# Substitutions at an antibody interface with Tdi1

The target is a bacterial protein containing the C-terminal domain of the T6SS immunity protein Tdi1: MDIIKELNESWGWAGLQALEVVGENDFGNLIIKDVQGRYWRLMPEECSCAVVASDRQALDVLSADQDFLQDWHMAGLTKIAREHCGPLTEGRKYCLKIPGVLGGEYKAENLASAPLHELIRLSGDVARQMQDLPDGAQVKLNVVD

The starting antibody Fv is: VH: QVQLQESGPGLVKPSETLSLTCTVSGFTDKFLVVHWVRQAPGKGLEWLGVILNDIVLSYNTPFTSRLTISVDTSKNQFSLKLSSVTAADTAVYYCARQNSFAFDHWGQGTLVTVSS VL: EIVLTQSPDFQSVTPKEKVTITCRASQSIMRLLHWYQQKPDQSPKLLIKHRSELVSGIPSRFSGSGSGTDFTLTINSLEAEDAATYYCQQSFSSPRTFGQGTKLEIK

Predicted structure:
């Protein structure tokens, strides 16, 4: 599966023009370089994708920040997910069954695994449907299997 | 602009059921995540439960046998019912919307006093 | 249940001083810690979400920091209108919990 194509299809509405994935963790968080040289972080579990560094120097500073690294690695949650769901197989990442932005919790009963491309697509779809709209705008919930 | 308003009886007798309504307006119907939180006079905040649209996701454990959260989706009107109340249930009751994990909009709160 | 312990419980402060309030979680909650301000007879008001994200419309004198289990709310130059009770809150798991609150009064 072409992850760059999926990123652009699922998150292009947010302004992402993905060029390269430069980092990933076991929860499908991605660090993504865009065509403008900015770096985004995709967080499928939070249904968010936003710029975290304006250039490579800023990314290097961020990558040395211990608070960022602790947040990025998600080591404690990953340990729980491995114990509850088993080790990851190729192309799969841990995830929340109900995303946190929808009220889901970070506990074993809400953990699962899924193909990375599905997490990218689902998180992008949820985020698009949750963004605020001007007064009078109409958006229909479209839940597709 | 999203607005939440609680309403309810103000006074409830011990052993009866406390029944509150939270009306949400100014919201475009995507996903609506509503929490109920209460605050006893002079005390801190206590979380009661959360509902996503018409699906209750969780109740705070001490309340699971007494608490029902529900919604009339045609009116975006949420309800909280707490049975078998005692004086310990006297509090200001809030409904709050979750956005990006945090409670970004709160109702004004409604005081419910449990007294004979 | 995740217990959030704030410090101090109460502080009398002088305008323009820097004020620091801490929140310690009984286990790691990653960055899922939020701060609220509550004035008498009012609803809580969200100030900071996700540990350090300042909410739109909140003055820049407010900031948040920390990680994992130890979090801090800072008011860099206290103003009289900042007299209120401040709560931290975790959204990591159920039950969602709040700290016991920190009351700031102006001296």
């Amino acid at each position: 599966m072409d992850i760059i194509k999926e990123l652009n299809e699922s998150w292009g509405w947010a302004g992402l023009q993905a060029l390269e994935v430069v980092g990933e963790n076991d929860f499908g968080n991605l660090i993504i370089k865009d065509v403008q040289g900015r770096y985004w972080r995709l967080m499928p579990e939070e249904c968010s994708c936003a710029v975290v560094a304006s250039d490579r120097q800023a990314l290097d500073v961020l990558s040395a920040d211990q608070d960022f690294l602790q947040d990025w690695h998600m080591a404690g949650l990953t340990k729980i997910a491995r114990e509850h769901c088993g080790p990851l197989t190729e192309g799969r990442k841990y995830c929340l069954k109900i995303p946190g932005v929808l009220g889901g919790e970070y506990k074993a009963e809400n953990l699962a695994s899924a193909p990375l491309h599905e997490l990218i697509r689902l998180s992008g779809d949820v985020a698009r449907q949750m963004q605020d709209l001007p007064d009078g705008a109409q958006v229909k919930l479209n839940v597709v299997d | 602009q999203v607005q939440l308003q609680e309403s309810g009886p103000g006074l409830v007798k011990p052993s009866e059921t406390l029944s509150l309504t939270c009306t949400v307006s100014g919201f475009t119907d995507k996903f609506l995540v509503v929490h109920w939180v209460r605050q006893a006079p002079g005390k801190g905040l206590e979380w009661l439960g959360v509902i996503l649209n018409d699906i209750v996701l969780s109740y705070n454990t001490p309340f699971t046998s007494r608490l029902t959260i529900s919604v009339d989706t045609s009116k975006n009107q949420f309800s909280l019912k707490l049975s078998s109340v005692t004086a310990a249930d006297t509090a200001v009751y809030y409904c709050a919307r979750q956005n990006s994990f945090a409670f970004d909009h709160w109702g004004q709160g409604t005081l419910v006093t449990v007294s004979s | 249940e995740i217990v959030l312990t704030q410090s101090p419980d109460f502080q009398s402060v002088t305008p323009k001083e820097k004020v620091t309030i801490t929140c310690r979680a009984s286990q790691s909650i990653m960055r899922l810690l939020h701060w609220y301000q509550q004035k008498p007879d009012q609803s809580p008001k969200l100030l900071i979400k996700h540990r350090s994200e300042l909410v739109s419309g909140i003055p820049s004198r407010f900031s948040g920091s920390g990680s994992g289990t130890d979090f801090t709310l800072t008011i860099n130059s206290l103003e009289a209108e900042d007299a209120a009770t401040y709560y931290c809150q975790q959204s990591f798991s159920s039950p969602r919990t709040f700290g016991q609150g920190t009351k700031l009064e102006i001296k």

The site centres on a target loop spanning G100 to Y106, flanked by acidic E46 and D71 and a helical patch of V126, Q129 and M130. Binder residues are marked VH or VL and numbered sequentially along each chain. All structures and effects on binding are computational predictions, not measurements.

## The CDR3 loops and the centre of the site

The first variant, VH R97K, replaces an arginine that grazes target D132. It is predicted to bind about as tightly as the running best, here the starting design. The lysine makes no stable contact, suggesting that the arginine contributes little, and is not kept.

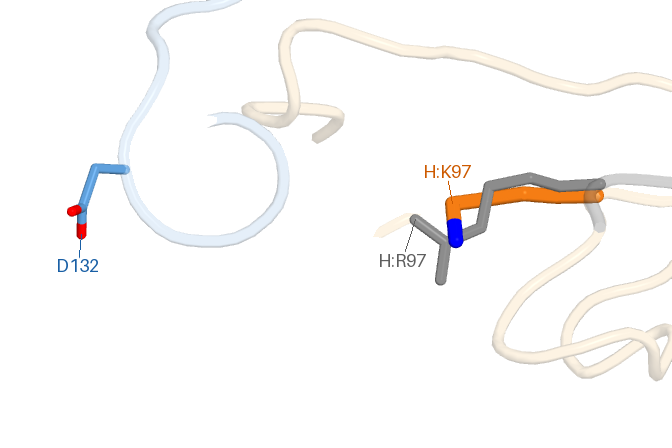
VH R97K near target D132, with the old side chain gray, the new one orange and the target blue. Here and below, any dashes link polar atoms that lie close in one sampled model; some don't hold up in repeat predictions, and the text doesn't count them.

VL R96Q replaces an arginine that hydrogen-bonds to the target G103 backbone and forms a salt bridge with target E105. Set against the running best, it is a far weaker predicted binder. No reliable pose emerges, perhaps because glutamine lacks the necessary reach and charge.

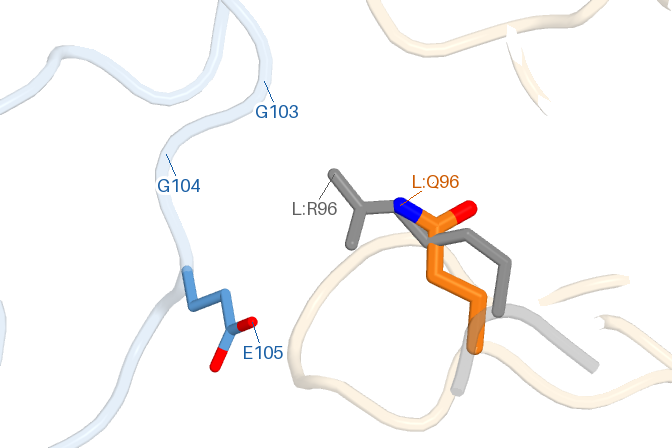
VL R96Q beside target G103, G104 and E105.

VH Q98V removes an amide that hydrogen-bonds to the backbone of target G100 and V101. Relative to the running best, it makes a poorer predicted binder. Valine only brushes target V101 and M130, and its inability to form side-chain hydrogen bonds probably explains the loss.

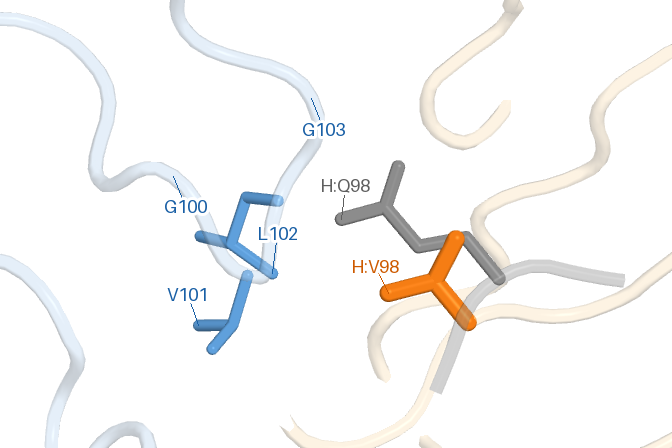
VH Q98V beside target G100 to G103.

VH T28S+V33F+Q98E changes a threonine without stable contacts, a valine resting on target L102 and the same glutamine. The prediction is severely impaired binding, with no dependable pose. Crowding by the ring or a negative charge near backbone carbonyls could be responsible, but their effects cannot be separated.

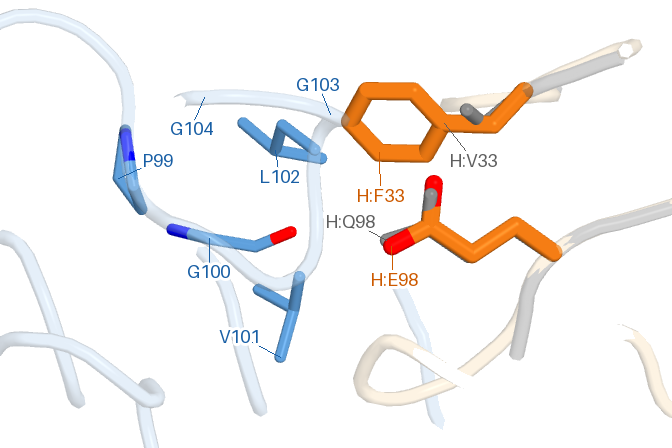
VH V33F+Q98E laid onto the earlier pose, beside target P99 to G104.

VL S93V replaces a serine that skims target E105. Predicted recognition improves, and this variant becomes the running best. Valine packs against target Y106, plausibly adding nonpolar contact with the ring.

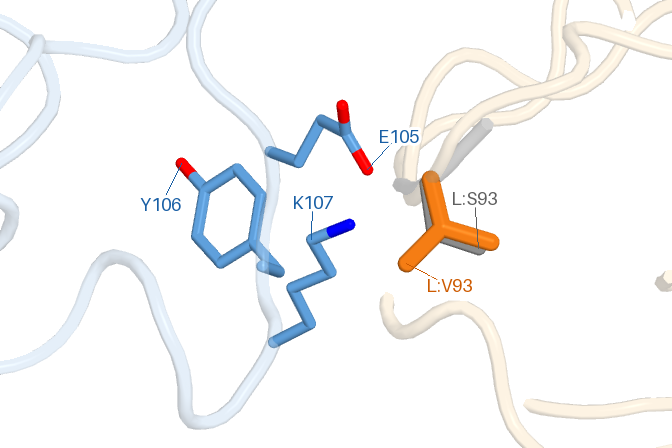
VL S93V beside target E105, Y106 and K107.

VH Q98V recurs on this new background, again replacing the glutamine that bonds to the target loop. In silico, it looks like a downgrade. The pose shifts and valine makes only glancing contacts, again consistent with a need for hydrogen bonding.

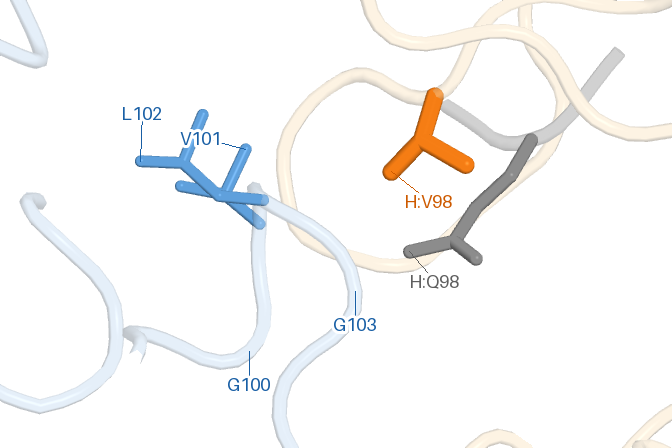
VH Q98V against target G100, V101, L102 and G103.

## Around target Y106 and E46

VL F92L alters a residue that lies against target Y106 and shares a backbone hydrogen bond with it. The modelled complex is about as tight as the running best, which is retained. Leucine preserves both interactions in a shifted pose, so an aromatic ring seems unnecessary.

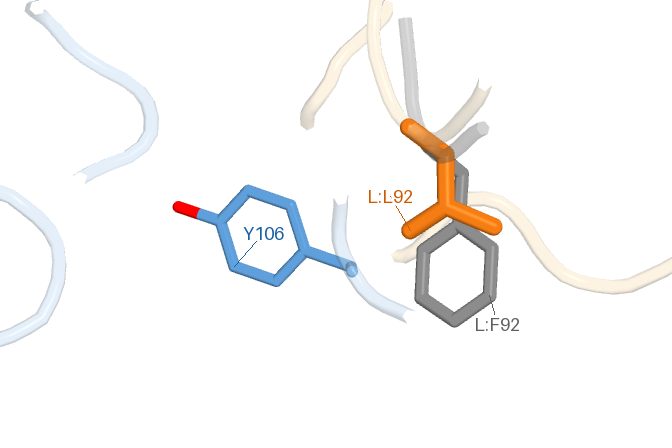
VL F92L beside target Y106.

VH D29P+F101R + VL S94D spans both chains. The aspartate grazes target Q129, M130 and L133, the phenylalanine contacts target E46, G100, V101 and Y106, and the serine hydrogen-bonds to target E105. The variant is predicted to match the running best and is not kept.

In a shifted pose, the proline meets target M130, while VH R101 bonds to the target G104 backbone and pairs with target E46. However, VL R31 loses its own bridge to that glutamate, and VL D94 sits near like-charged target E105, so gains and losses may cancel.

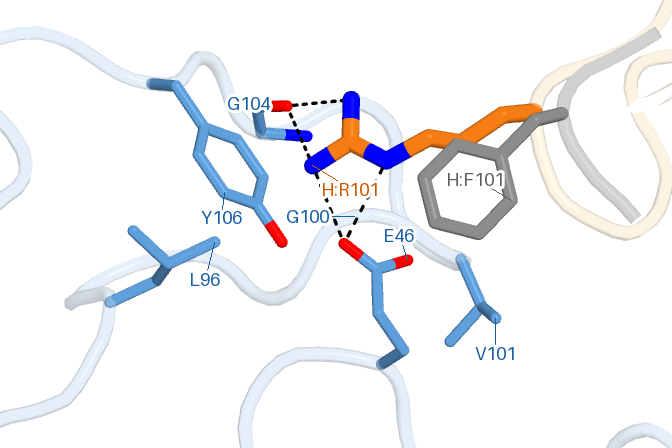
VH F101R among target E46, G100, G104 and Y106.

VH F101W enlarges the ring lying between target E46 and the central loop. Relative to the running best, it makes a poorer predicted binder. Tryptophan keeps the same partners, while VL R31 loses contact with target M43. Excess bulk is possible, but the contacts give no clear explanation.

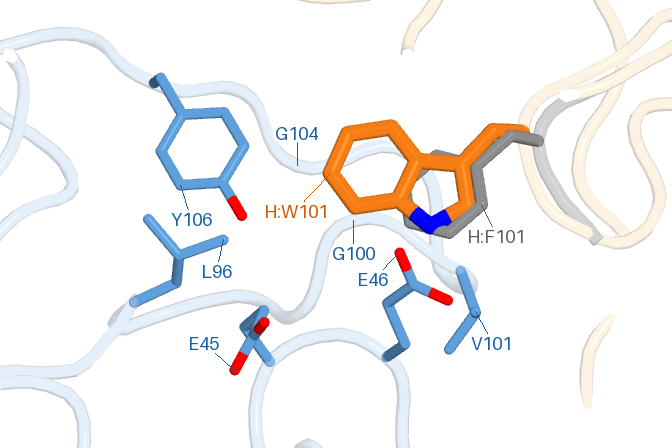
VH F101W among target E46, G100, V101 and Y106.

VH N99R+S100G + VL S94I replaces two VH residues without stable contacts and the serine bonded to target E105. Computed binding improves, and all three substitutions are carried forward.

The pose shifts, and VH R99 forms a salt bridge with target D132 and a hydrogen bond to the target M130 backbone. The glycine lightly touches the central loop, and the isoleucine retains packing and a backbone hydrogen bond with target E105. The new charge pair may help, although no substitution is tested alone.

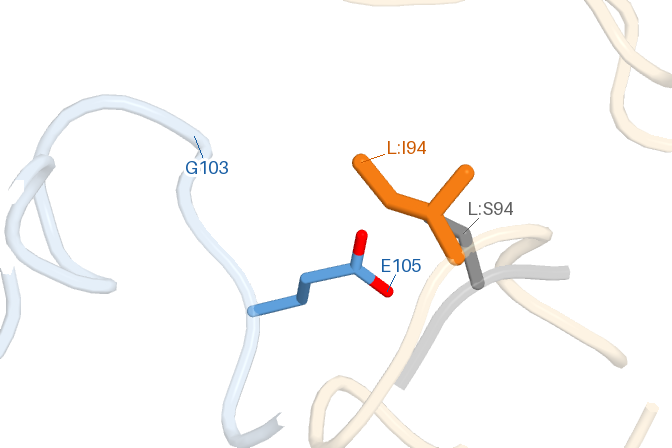
VL S94I beside target G103 and E105.

## The VH face of the interface

VH T28F+L52V+L57Q changes a threonine that skims target Q129 and Q131, a leucine on target L102 and another on target I98 and G103. Predicted recognition is far poorer than in the running best. Phenylalanine and valine make only marginal contacts, and glutamine makes no stable one. Lost hydrophobic cover over the central loop is a plausible cause.

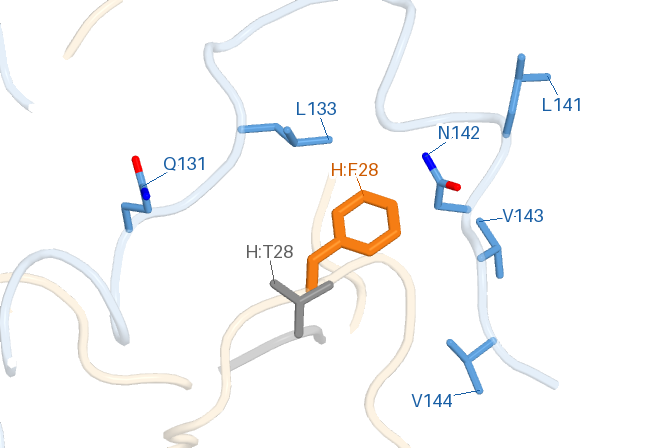
VH T28F near target Q131, L133 and L141 to V144.

VH K30Q+G100I+F101R replaces a lysine held against target Q129, the recently introduced glycine and the phenylalanine beside target Y106. In silico, this looks like a large downgrade. The pose shifts, with isoleucine against target V101 and glutamine lacking the former backbone bond to target Q129. VH R101 again takes target E46 from VL R31, suggesting that the arginines compete, and VL R96 loses its bond to target G103.

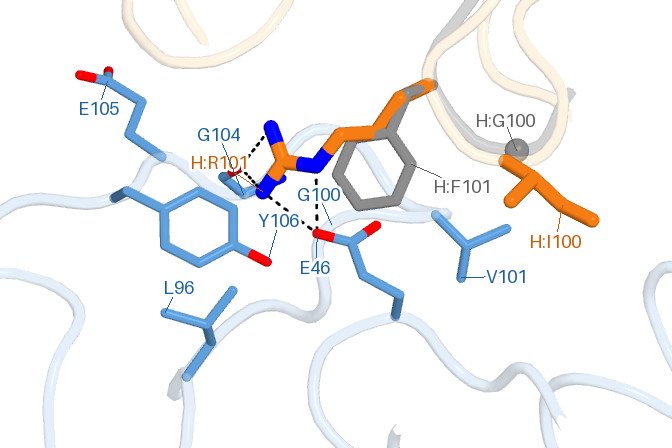
VH G100I+F101R among target E46, G100, V101 and Y106.

## The VL face of the interface

VL R31Q+I94L+R96K alters the arginine bridging target E46 and D71, the isoleucine on target E105 and the arginine bonded to the backbone of target G103 and G104. The complex is predicted to be far less tight than the running best. No trustworthy pose results, and losing either arginine's polar contacts could contribute.

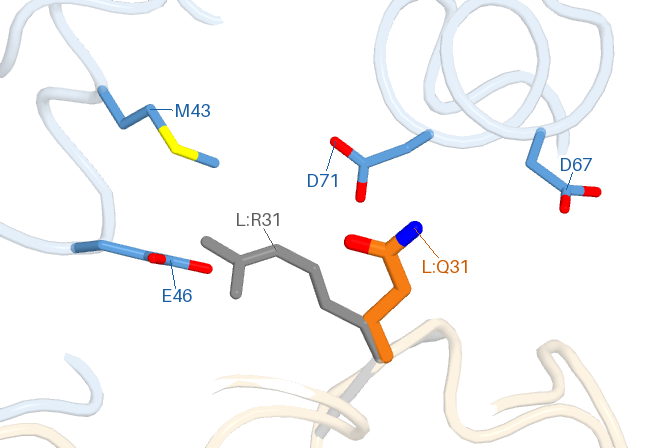
VL R31Q laid onto the earlier pose, near target M43, E46, D67 and D71.

VL R31Y changes only the arginine paired with target E46 and D71. Set against the running best, it is a much weaker predicted binder, without a reliable pose. Neutral tyrosine cannot form salt bridges, which suggests that this acidic patch needs a positive partner.

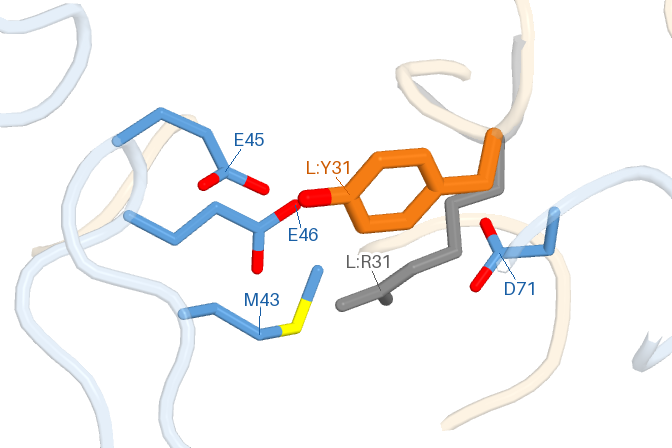
VL R31Y laid onto the earlier pose, near target M43, E45, E46 and D71.

VH Q98P + VL L32F+I94S replaces residues contacting target G100, Y106 and E105, respectively. It makes a far poorer predicted binder than the running best, and its pose is uncertain. Serine at VL 94 is tolerated in earlier designs, so proline's lost hydrogen bond or phenylalanine's bulk is the likelier cause.

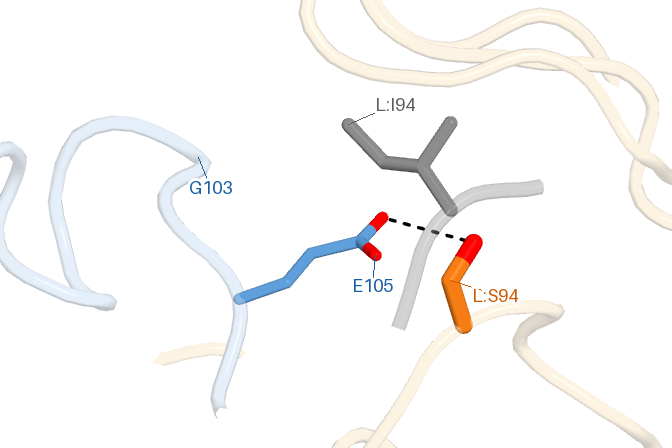
VL I94S beside target G103 and E105.

## CDR-H1 and the target helix

VH F31I+Q98W+F101M replaces the ring on target L102, V126, Q129 and M130, the glutamine bonded to target G100 and the ring beside target Y106. The prediction is improved binding, and this variant becomes the running best.

Isoleucine keeps the helix contacts, reaches target V144 and shares a backbone hydrogen bond with target Q129. Tryptophan, which unlike valine has a side-chain donor, preserves the bond to target G100 and lies against target V101. Methionine retains its predecessor's partners. The shifted pose also engages target L141 and N142, so a broader interface may explain the joint gain.

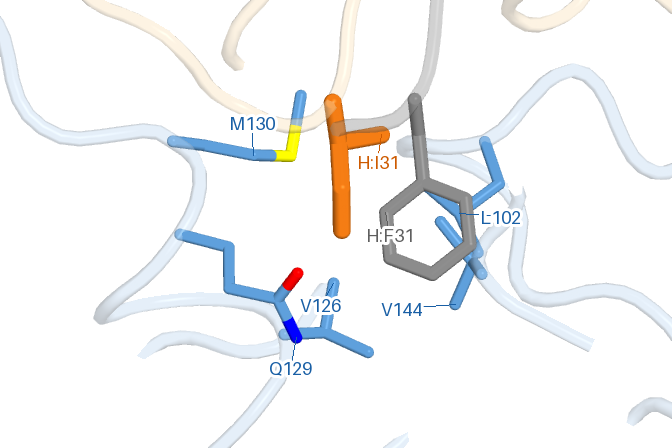
VH F31I among target L102, V126, Q129, M130 and V144.

VH K30T + VL R31S+S91K replaces a lysine sharing backbone bonds with target Q129 and N142, the arginine bridging target E46 and D71, and a serine grazing target Y106. Predicted recognition is far poorer than in the running best. In a shifted pose, VL K91 pairs with target E46 and VL S31 hydrogen-bonds to target D71. The threonine moves to target A137 and V139, and CDR-H1 loses helix contacts, for which the new interactions apparently cannot compensate.

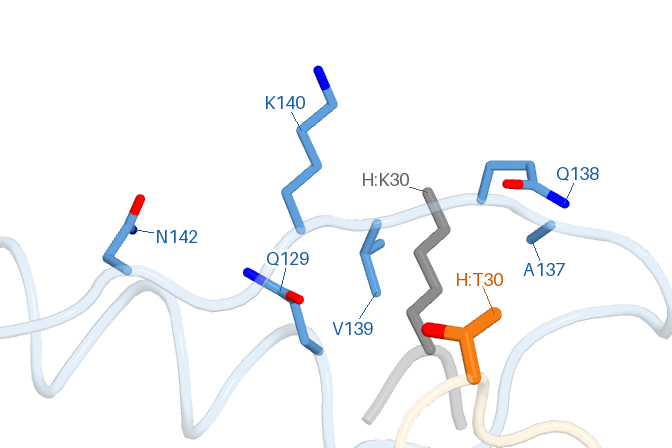
VH K30T near target Q129, A137, V139 and N142.

## The interface as a whole

The best design carries VH F31I+Q98W+N99R+S100G+F101M + VL S93V+S94I. Its interface is confidently modelled, and it is predicted to bind far better than the start.

Its sequence is: VH: QVQLQESGPGLVKPSETLSLTCTVSGFTDKILVVHWVRQAPGKGLEWLGVILNDIVLSYNTPFTSRLTISVDTSKNQFSLKLSSVTAADTAVYYCARWRGMAFDHWGQGTLVTVSS VL: EIVLTQSPDFQSVTPKEKVTITCRASQSIMRLLHWYQQKPDQSPKLLIKHRSELVSGIPSRFSGSGSGTDFTLTINSLEAEDAATYYCQQSFVIPRTFGQGTKLEIK

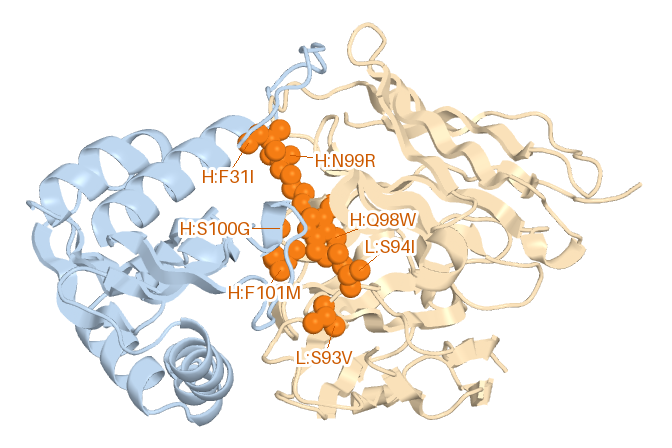
The final complex, with the target pale blue, the binder pale orange and substituted side chains as orange spheres.

The predictions favor arginine at VL 31, facing target E46 and D71, and at VL 96, facing the central loop's backbone. They also favor a hydrogen-bond donor such as glutamine or tryptophan at VH 98, and nonpolar side chains at VL 92 and 93 near target Y106.

Combined substitutions give more tentative support to arginine at VH 99 opposite target D132, glycine at VH 100, isoleucine at VH 31 and VL 94, leucines at VH 52 and 57, and methionine or phenylalanine at VH 101. The predictions argue against neutralizing either VL arginine, placing valine at VH 98 or tryptophan at VH 101, and adding a salt bridge that merely displaces an existing one.